Side-chain changes in an antibody Fv against a YopX domain protein

A phenylalanine lay among charged and aliphatic side chains on the target strands facing the antibody. The target was a YopX protein domain-containing protein from Calditrichota. All structures and binding effects were computational predictions, not measurements.

Target: MKHTFLYQEGVWKANGIFSDENRQDIEVNGQMDIRHVKNSWIAESFLEMQLKEPVQIMNRYQIDVPETEQPFLSWTALNMALGPTKGHFVVVGDTIFSLFQTSDGQRGSESFRKIDDQHYHNKGFLIENDKVVSCWEIGWKKNNAE

Starting Fv: VH: QVQLQESGPGLVAPSQSLSITCTVSGFSLTDYMVNWVRQPPGKGLEWLGMILLSGSTSYNSALKSRLSISKDNSKSQVFLKMNSLHTDDTARYYCARLLGSDGGYWGQGTTLTVSS VL: DIVLTQSPASLSASVGETVTITCRASGNILLFLAWYQQKQGKSPQLLVYYASALADGVPSRFSGSGSGTQYSLKINSLQPEDFGSYYCQHDSDLSWTFGGGTKLEIK

In silico complex, binder last:
């Protein structure tokens, strides 16, 4: 399976739903910019949670891309809401899986399932102390340049 | 082609308010964030704030109480307002796109002098 | 907030020399660092983004490097048009910040 999300440079628009322990569903909109530099892929996202007072979340990834092919890609991120995070991307067929943890010991997982070259479905969750702290379902659509 | 152009009053008295307009072309304000940056004479660059695609804003914490940024997507305009001006607010004011590979576009800047 | 400390604050050099300007961040910024050039009387121009990627039209004598908290801009074989001021820039938590600047003057 040839992937486009993360594997190609570009801008992706986000539309979806986020749920935390205190709320049913919150609309999420935003974007992610993906660029490739020497030995790394860089992703930067700005997501806005549509609360009565909207809340913006910025997340920035450095994804290490080794010269030799590996079964996974290691990454480090600075997440405005979660603080430092780190994890791995693993490709299985049409899906990019992610397993990650925060510096505070929370753990999470997400999937990016390819619909076509311009559309991915993203589902994820975060767990702490045997509780689901949050979960999300986001559609990602690749934007055309300019 | 991407362009940003600032227009403002030039000279303003202390304690008054500043209003500067940034007019953009070659891109949509629904697709790109815009930042405001100033530069006092002979000094470095100071970030003032920005407006996101949605119209939400973020400000330099030291200046937040005096700043307001807004936009009109249909007119391709971004507005900077600053209240309670001091002589220290004398600077060249820029609007700019600063994000990643799609950044690095600056207006010419407009000079504000705060003087009695 | 992240603080960027540039050094040196000023630098004198001759055409043909190689110079290096540094930018130290108060915390890990994961390659999210840009370099701008500002010639006297002009708006800043983007040179480098994401620590090491050259902006379109920037000569290859410019190079950026670094990781974590330490970043550098190197200018090989200085040309007369390279004199001016240089700023590093970072964004985090919906806050943009600039380094204090480095003035590069002809010796």
């Amino acid at each position: 399976m040839k992937h486009t999300f993360l594997y190609q440079e570009g801008v992706w628009k986000a539309n979806g739903i986020f749920s935390d322990e205190n709320r049913q569903d919150i609309e999420v909109n935003g974007q992610m910019d993906i660029r490739h530099v020497k030995n790394s892929w860089i992703a930067e996202s700005f997501l806005e949670m549509q609360l009565k007072e909207p809340v913006q979340i910025m997340n920035r990834y450095q994804i290490d891309v080794p010269e030799t092919e590996q079964p996974f890609l290691s990454w480090t991120a600075l997440n405005m809401a979660l603080g430092p995070t780190k994890g791995h991307f693993v490709v299985v067929g049409d899906t990019i899986f992610s397993l990650f943890q925060t510096s505070d010991g929370q753990r999470g997982s997400e999937s990016f399932r390819k619909i076509d070259d311009q559309h991915y479905h993203n589902k994820g969750f975060l767990i702490e102390n045997d509780k689901v702290v949050s979960c999300w379902e986001i559609g990602w659509k690749k934007n055309n340049a300019e | 082609q991407v362009q940003l152009q600032e227009s403002g009053p030039g000279l303003v008295a202390p304690s008054q308010s500043l209003s500067i307009t940034c007019t953009v072309s070659g891109f949509s304000l629904t697709d790109y964030m815009v930042n405001w940056v100033r530069q006092p004479p002979g000094k470095g660059l100071e970030w003032l704030g920005m407006i996101l695609l949605s119209g939400s804003t973020s400000y330099n914490s030291a200046l937040k109480s005096r700043l307001s940024i807004s936009k009109d997507n249909s007119k391709s305009q971004v507005f900077l307002k600053m209240n309670s001006l001091h002589t220290d607010d004398t600077a060249r004011y820029y609007c700019a796109r600063l994000l990643g590979s799609d950044g690095g576009y600056w207006g010419q800047g407009t000079t504000l002098t705060v003087s009695s | 907030d992240i603080v960027l400390t540039q050094s040196p604050a000023s630098l004198s050099a001759s055409v043909g020399e190689t110079v290096t300007i540094t930018c130290r961040a108060s915390g890990n910024i994961l390659l999210f660092l840009a370099w701008y050039q500002q010639k006297q009387g002009k708006s800043p121009q983007l040179l480098v983004y994401y620590a090491s990627a050259l902006a379109d039209g920037v000569p290859s004598r410019f190079s950026g490097s670094g990781s974590g908290t330490q970043y550098s801009l190197k200018i090989n074989s200085l040309q007369p048009e390279d004199f001016g001021s240089y700023y590093c820039q970072h964004d985090s938590d919906l806050s943009w910040t600039f380094g204090g600047g480095t003035k590069l003057e002809i010796k």

Numbering ran sequentially along each chain. The starting Fv served as the first lead.

1. Light-chain Phe32Tyr and Leu94Asp were combined. Phe32 had rested against target Ile42, Glu44 and Arg60, and Leu94 against target Phe46, Gln56, Met58 and Met80. With both changes, the modelled complex appeared far less stable than the current lead's. No reliable binding arrangement emerged. Added polarity may have disrupted either contact, but the effects were inseparable.

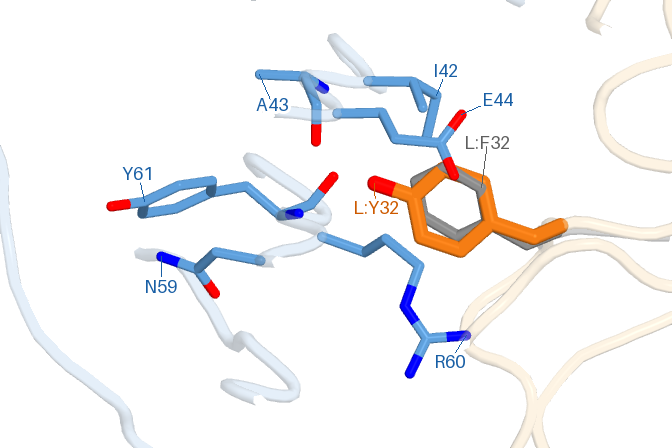
Light-chain Phe32Tyr, overlaid on the earlier complex, near target Ile42, Glu44 and Arg60 (old side chain gray, new orange, target blue). In every panel, a dashed line is a polar contact in that particular model; the text goes by what most predictions agree on, which may be fewer bonds.

2. Light-chain Phe32Leu alone altered the contact with target Ile42, Glu44 and Arg60. The variant was dropped, with much worse predicted binding. Its placement was uncertain, suggesting that a smaller hydrophobic group could not replace the flat ring.

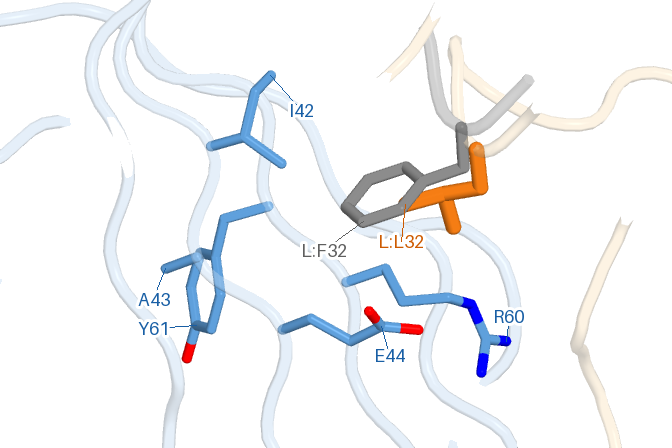
Light-chain Phe32Leu near target Ile42, Glu44 and Arg60.

3. Light-chain Leu31Lys replaced a CDR-L1 residue touching target Ile42 and Gln62. The mutant was expected to bind far less avidly than the current lead. No dependable complex was obtained, perhaps because a charge suited the greasy Ile42 surface poorly.

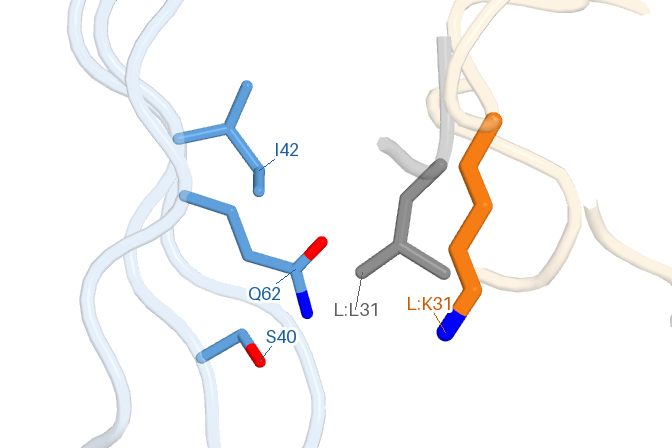
Light-chain Leu31Lys near target Ile42 and Gln62.

4. Light-chain Leu30Phe enlarged a residue lying against target Thr76, Ala77 and Leu78. The change severely undermined the predicted interaction. The Fv could not be positioned with confidence; the rigid ring may have been too bulky there.

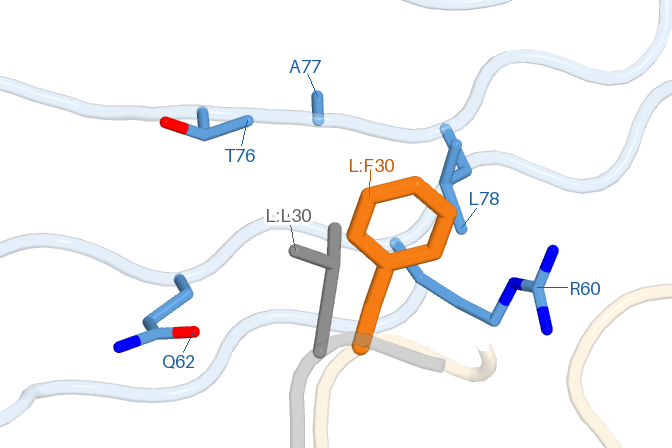
Light-chain Leu30Phe, overlaid on the earlier complex, near target Thr76, Ala77 and Leu78.

5. Heavy-chain Ser101Phe replaced a CDR-H3 serine that leaned on and hydrogen-bonded to target Arg35. Engagement was predicted to be greatly impaired. No convincing binding mode remained, plausibly because a large ring without a hydroxyl fitted this polar spot badly.

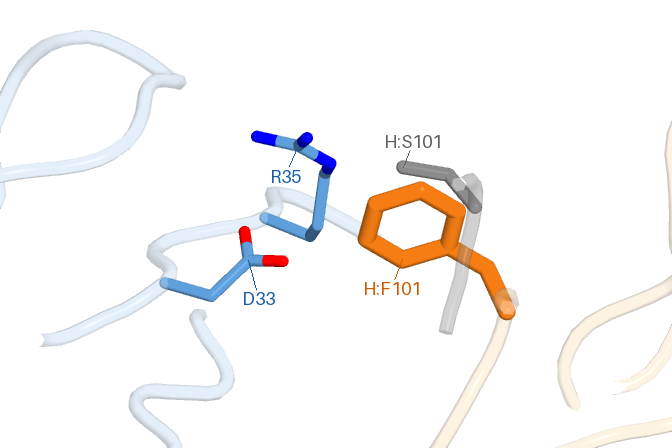
Heavy-chain Ser101Phe near target Asp33 and Arg35.

6. Heavy-chain Met33Phe changed a CDR-H1 residue in contact with target Phe46. Estimated affinity exceeded that of the current lead, and the change was kept. The new ring met the same partner, probably offering a firmer aromatic surface than flexible methionine.

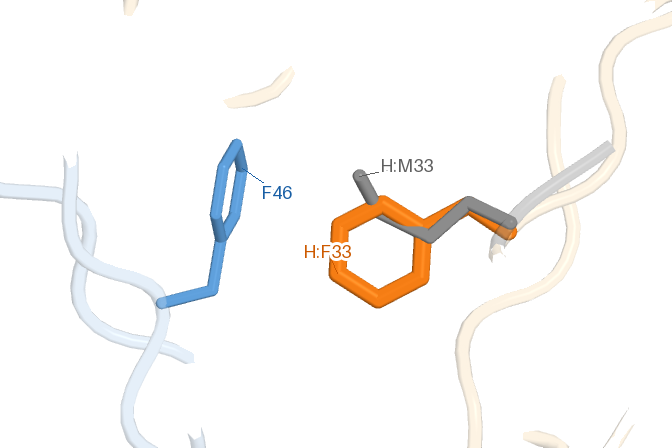
Heavy-chain Met33Phe beside target Phe46.

7. Light-chain Leu31Ile reshaped the side chain facing target Ile42 and Gln62. The modelled complex appeared more stable, and this variant became the current lead. Isoleucine retained both partners, while light-chain Tyr50 gained contact with target Glu44 and lost a hydrogen bond to target Asp33. Different branching may have improved the fit while preserving the nonpolar character that lysine lacked.

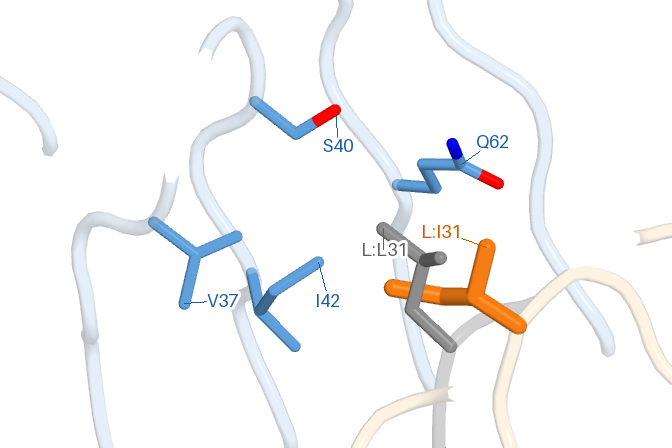
Light-chain Leu31Ile near target Val37, Ile42 and Gln62.

8. Heavy-chain Leu99Arg accompanied light-chain Asp93Asn. Leu99 by then had no consistent target partner, whereas Asp93 touched target Met80. The pair was retained, with better predicted binding. Arg99 lay against target Asp33 and formed a salt bridge with it, Asn93 stayed on Met80, and the heavy-chain Thr30 backbone gained a hydrogen bond to target Lys13. The salt bridge was a plausible contributor, but neither change was tested alone.

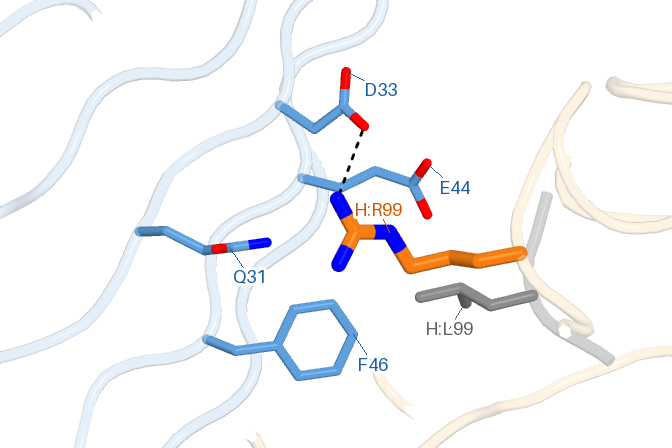
Heavy-chain Leu99Arg near target Asp33, Glu44 and Phe46.

9. Light-chain Ala53Ser modified a CDR-L2 residue that grazed target Val37. The mutant was expected to bind about as avidly as the current lead and was not adopted. Serine made equally marginal contact, so its hydroxyl probably had little to act on.

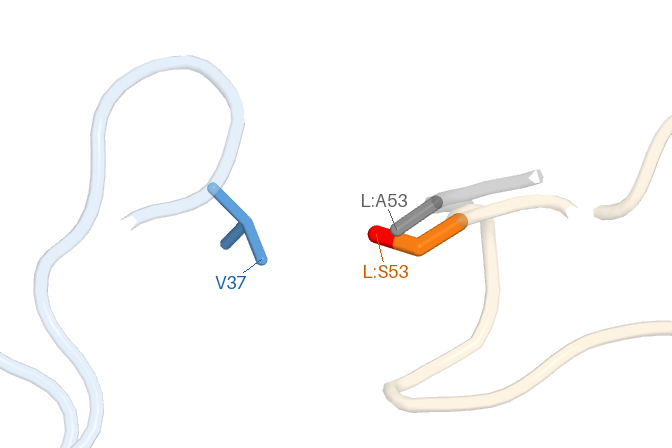
Light-chain Ala53Ser near target Val37.

10. Heavy-chain Asp31Phe replaced the salt-bridge partner of target Lys13. The predicted interaction was weakened, and the change was discarded. The ring only brushed Lys13, the heavy-chain Thr30 hydrogen bond disappeared, and heavy-chain Arg99 no longer lay snugly against target Asp33. Losing the charge pair probably loosened this edge.

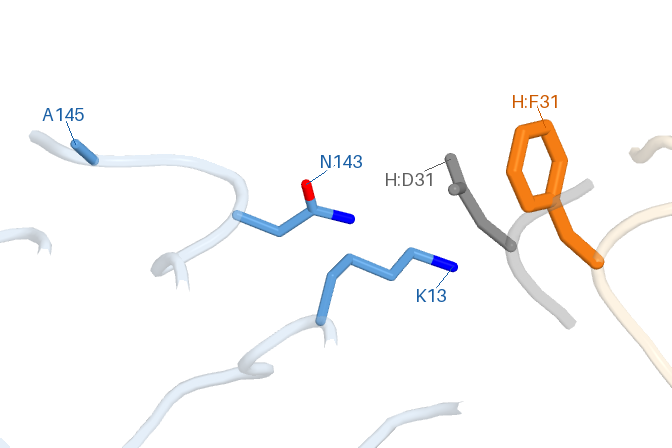
Heavy-chain Asp31Phe near target Lys13, Asn143 and Ala145.

11. Light-chain Asp91Ser removed a CDR-L3 carboxylate that sat near the like-charged target Glu44; Asp91 also made a salt bridge and a backbone hydrogen bond with target Arg60. Predicted engagement was preserved, and the current lead stood. Ser91 scarcely reached target Met58 and Arg60, but the light-chain Ser92 backbone bonded to Arg60. Light-chain Asn93 lost contact with target Met80, and light-chain Leu94 with target Phe46. Relief of repulsion may have offset these losses.

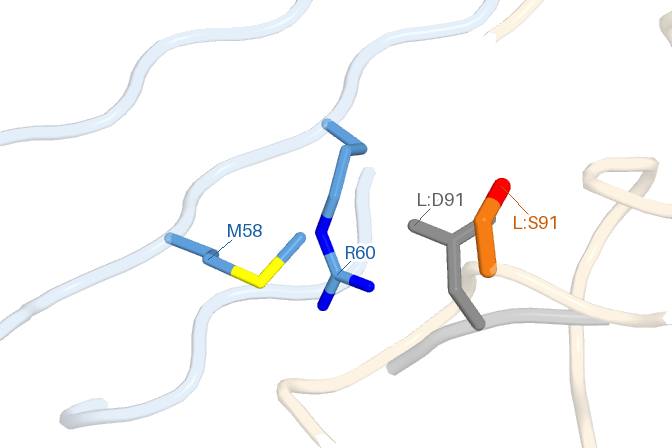
Light-chain Asp91Ser near target Met58 and Arg60.

12. Light-chain Tyr50Trp enlarged a CDR-L2 ring that covered target Arg35, Val37, Ile42 and Glu44 and hydrogen-bonded to Glu44. Estimated affinity fell below that of the current lead, which was retained. Tryptophan kept those contacts and heavy-chain Ser101 gained a hydrogen bond to Arg35, but heavy-chain Arg99 lost its packing and salt bridge with target Asp33. The larger ring may have disturbed that pairing indirectly.

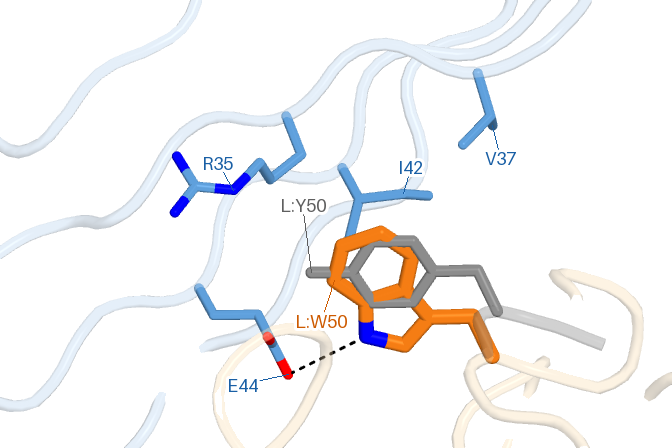
Light-chain Tyr50Trp near target Arg35, Val37, Ile42 and Glu44.

13. Heavy-chain Arg99Leu was paired with light-chain Phe32Glu. Arg99 had been salt-bridged to target Asp33, and Phe32 had contacted target Ile42, Glu44 and Arg60. The modelled complex appeared far less stable, and both changes were rejected. No trustworthy arrangement was found. Earlier leads had tolerated Leu99, so suspicion fell on exchanging the ring for an acid beside Glu44, although this was not isolated.

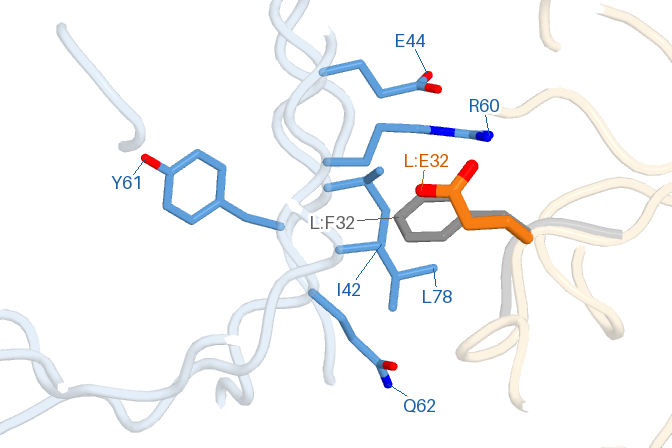
Light-chain Phe32Glu, overlaid on the earlier complex, near target Ile42, Glu44 and Arg60.

14. Light-chain Asp91Leu again replaced the acid near target Glu44 and Arg60. The variant was kept, with better predicted binding than the current lead. Leucine reached target Phe46 and Met58 while retaining the backbone bond to Arg60, and the heavy-chain Gly100 backbone gained a hydrogen bond to target Asp33. Since serine had brought no gain, hydrophobic filling probably mattered more than charge removal alone.

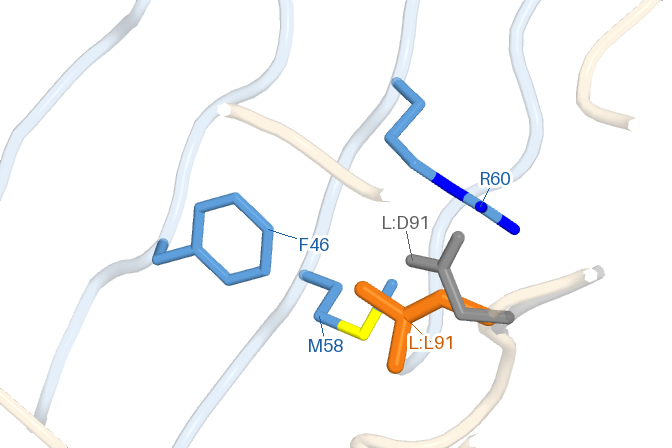
Light-chain Asp91Leu near target Phe46, Met58 and Arg60.

15. Light-chain Tyr49Val shortened a framework residue resting on target Arg35. The mutant was expected to bind much like the current lead and was not taken forward. Valine had no lasting target contact, while light-chain Tyr50 picked up target Val37, suggesting that the Tyr49 contact was dispensable or compensated.

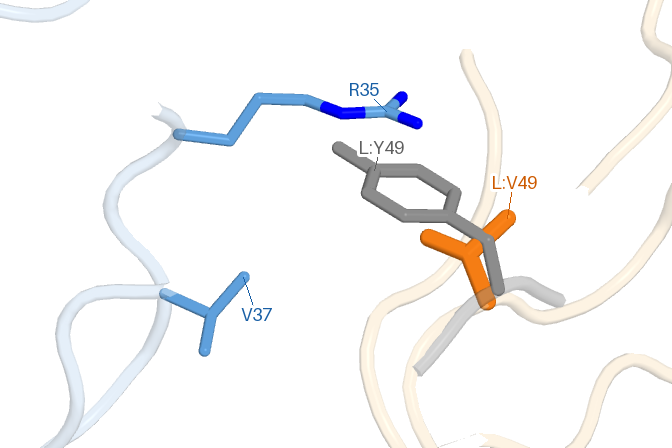
Light-chain Tyr49Val near target Arg35 and Val37.

The best design came from step 14, carrying heavy-chain Met33Phe and Leu99Arg with light-chain Leu31Ile, Asp91Leu and Asp93Asn. Its interface was confidently modelled, and its predicted binding far surpassed that of the starting Fv.

Final Fv: VH: QVQLQESGPGLVAPSQSLSITCTVSGFSLTDYFVNWVRQPPGKGLEWLGMILLSGSTSYNSALKSRLSISKDNSKSQVFLKMNSLHTDDTARYYCARLRGSDGGYWGQGTTLTVSS VL: DIVLTQSPASLSASVGETVTITCRASGNILIFLAWYQQKQGKSPQLLVYYASALADGVPSRFSGSGSGTQYSLKINSLQPEDFGSYYCQHLSNLSWTFGGGTKLEIK

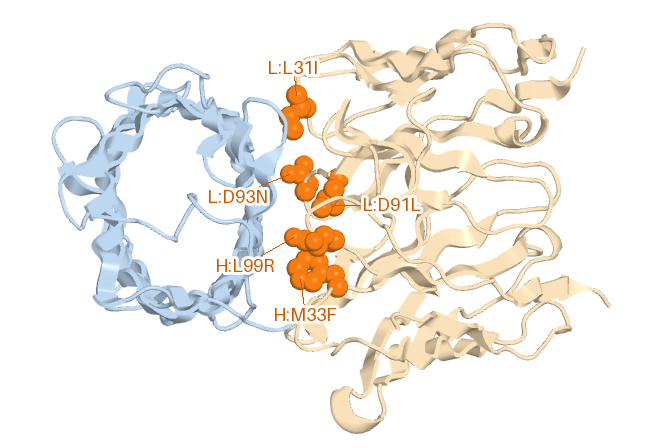
The final complex, with the target pale blue, the Fv pale orange and changed side chains as orange spheres.

The predictions favored nonpolar cover for target Phe46 and Met58: phenylalanine at heavy-chain 33 and leucine at light-chain 91, alongside light-chain Leu94. Around target Ile42 and Leu78, they favored light-chain Leu30, Ile31, Phe32 and Tyr50, where shape seemed to matter as well as hydrophobicity.

Charged target residues were best met by complementary partners: heavy-chain Asp31 for target Lys13 and, less certainly, heavy-chain Arg99 for target Asp33. Heavy-chain Asp102 paired with target Arg35, and heavy-chain Ser54 and Ser56 bonded to target Glu48, though these were never varied. Heavy-chain 101 appeared to need a small polar residue, while light-chain 49 and 53 tolerated the changes tried. The predictions argued against larger rings at light-chain 30 and 50, phenylalanine at heavy-chain 31 or 101, lysine at light-chain 31, and replacing light-chain Phe32.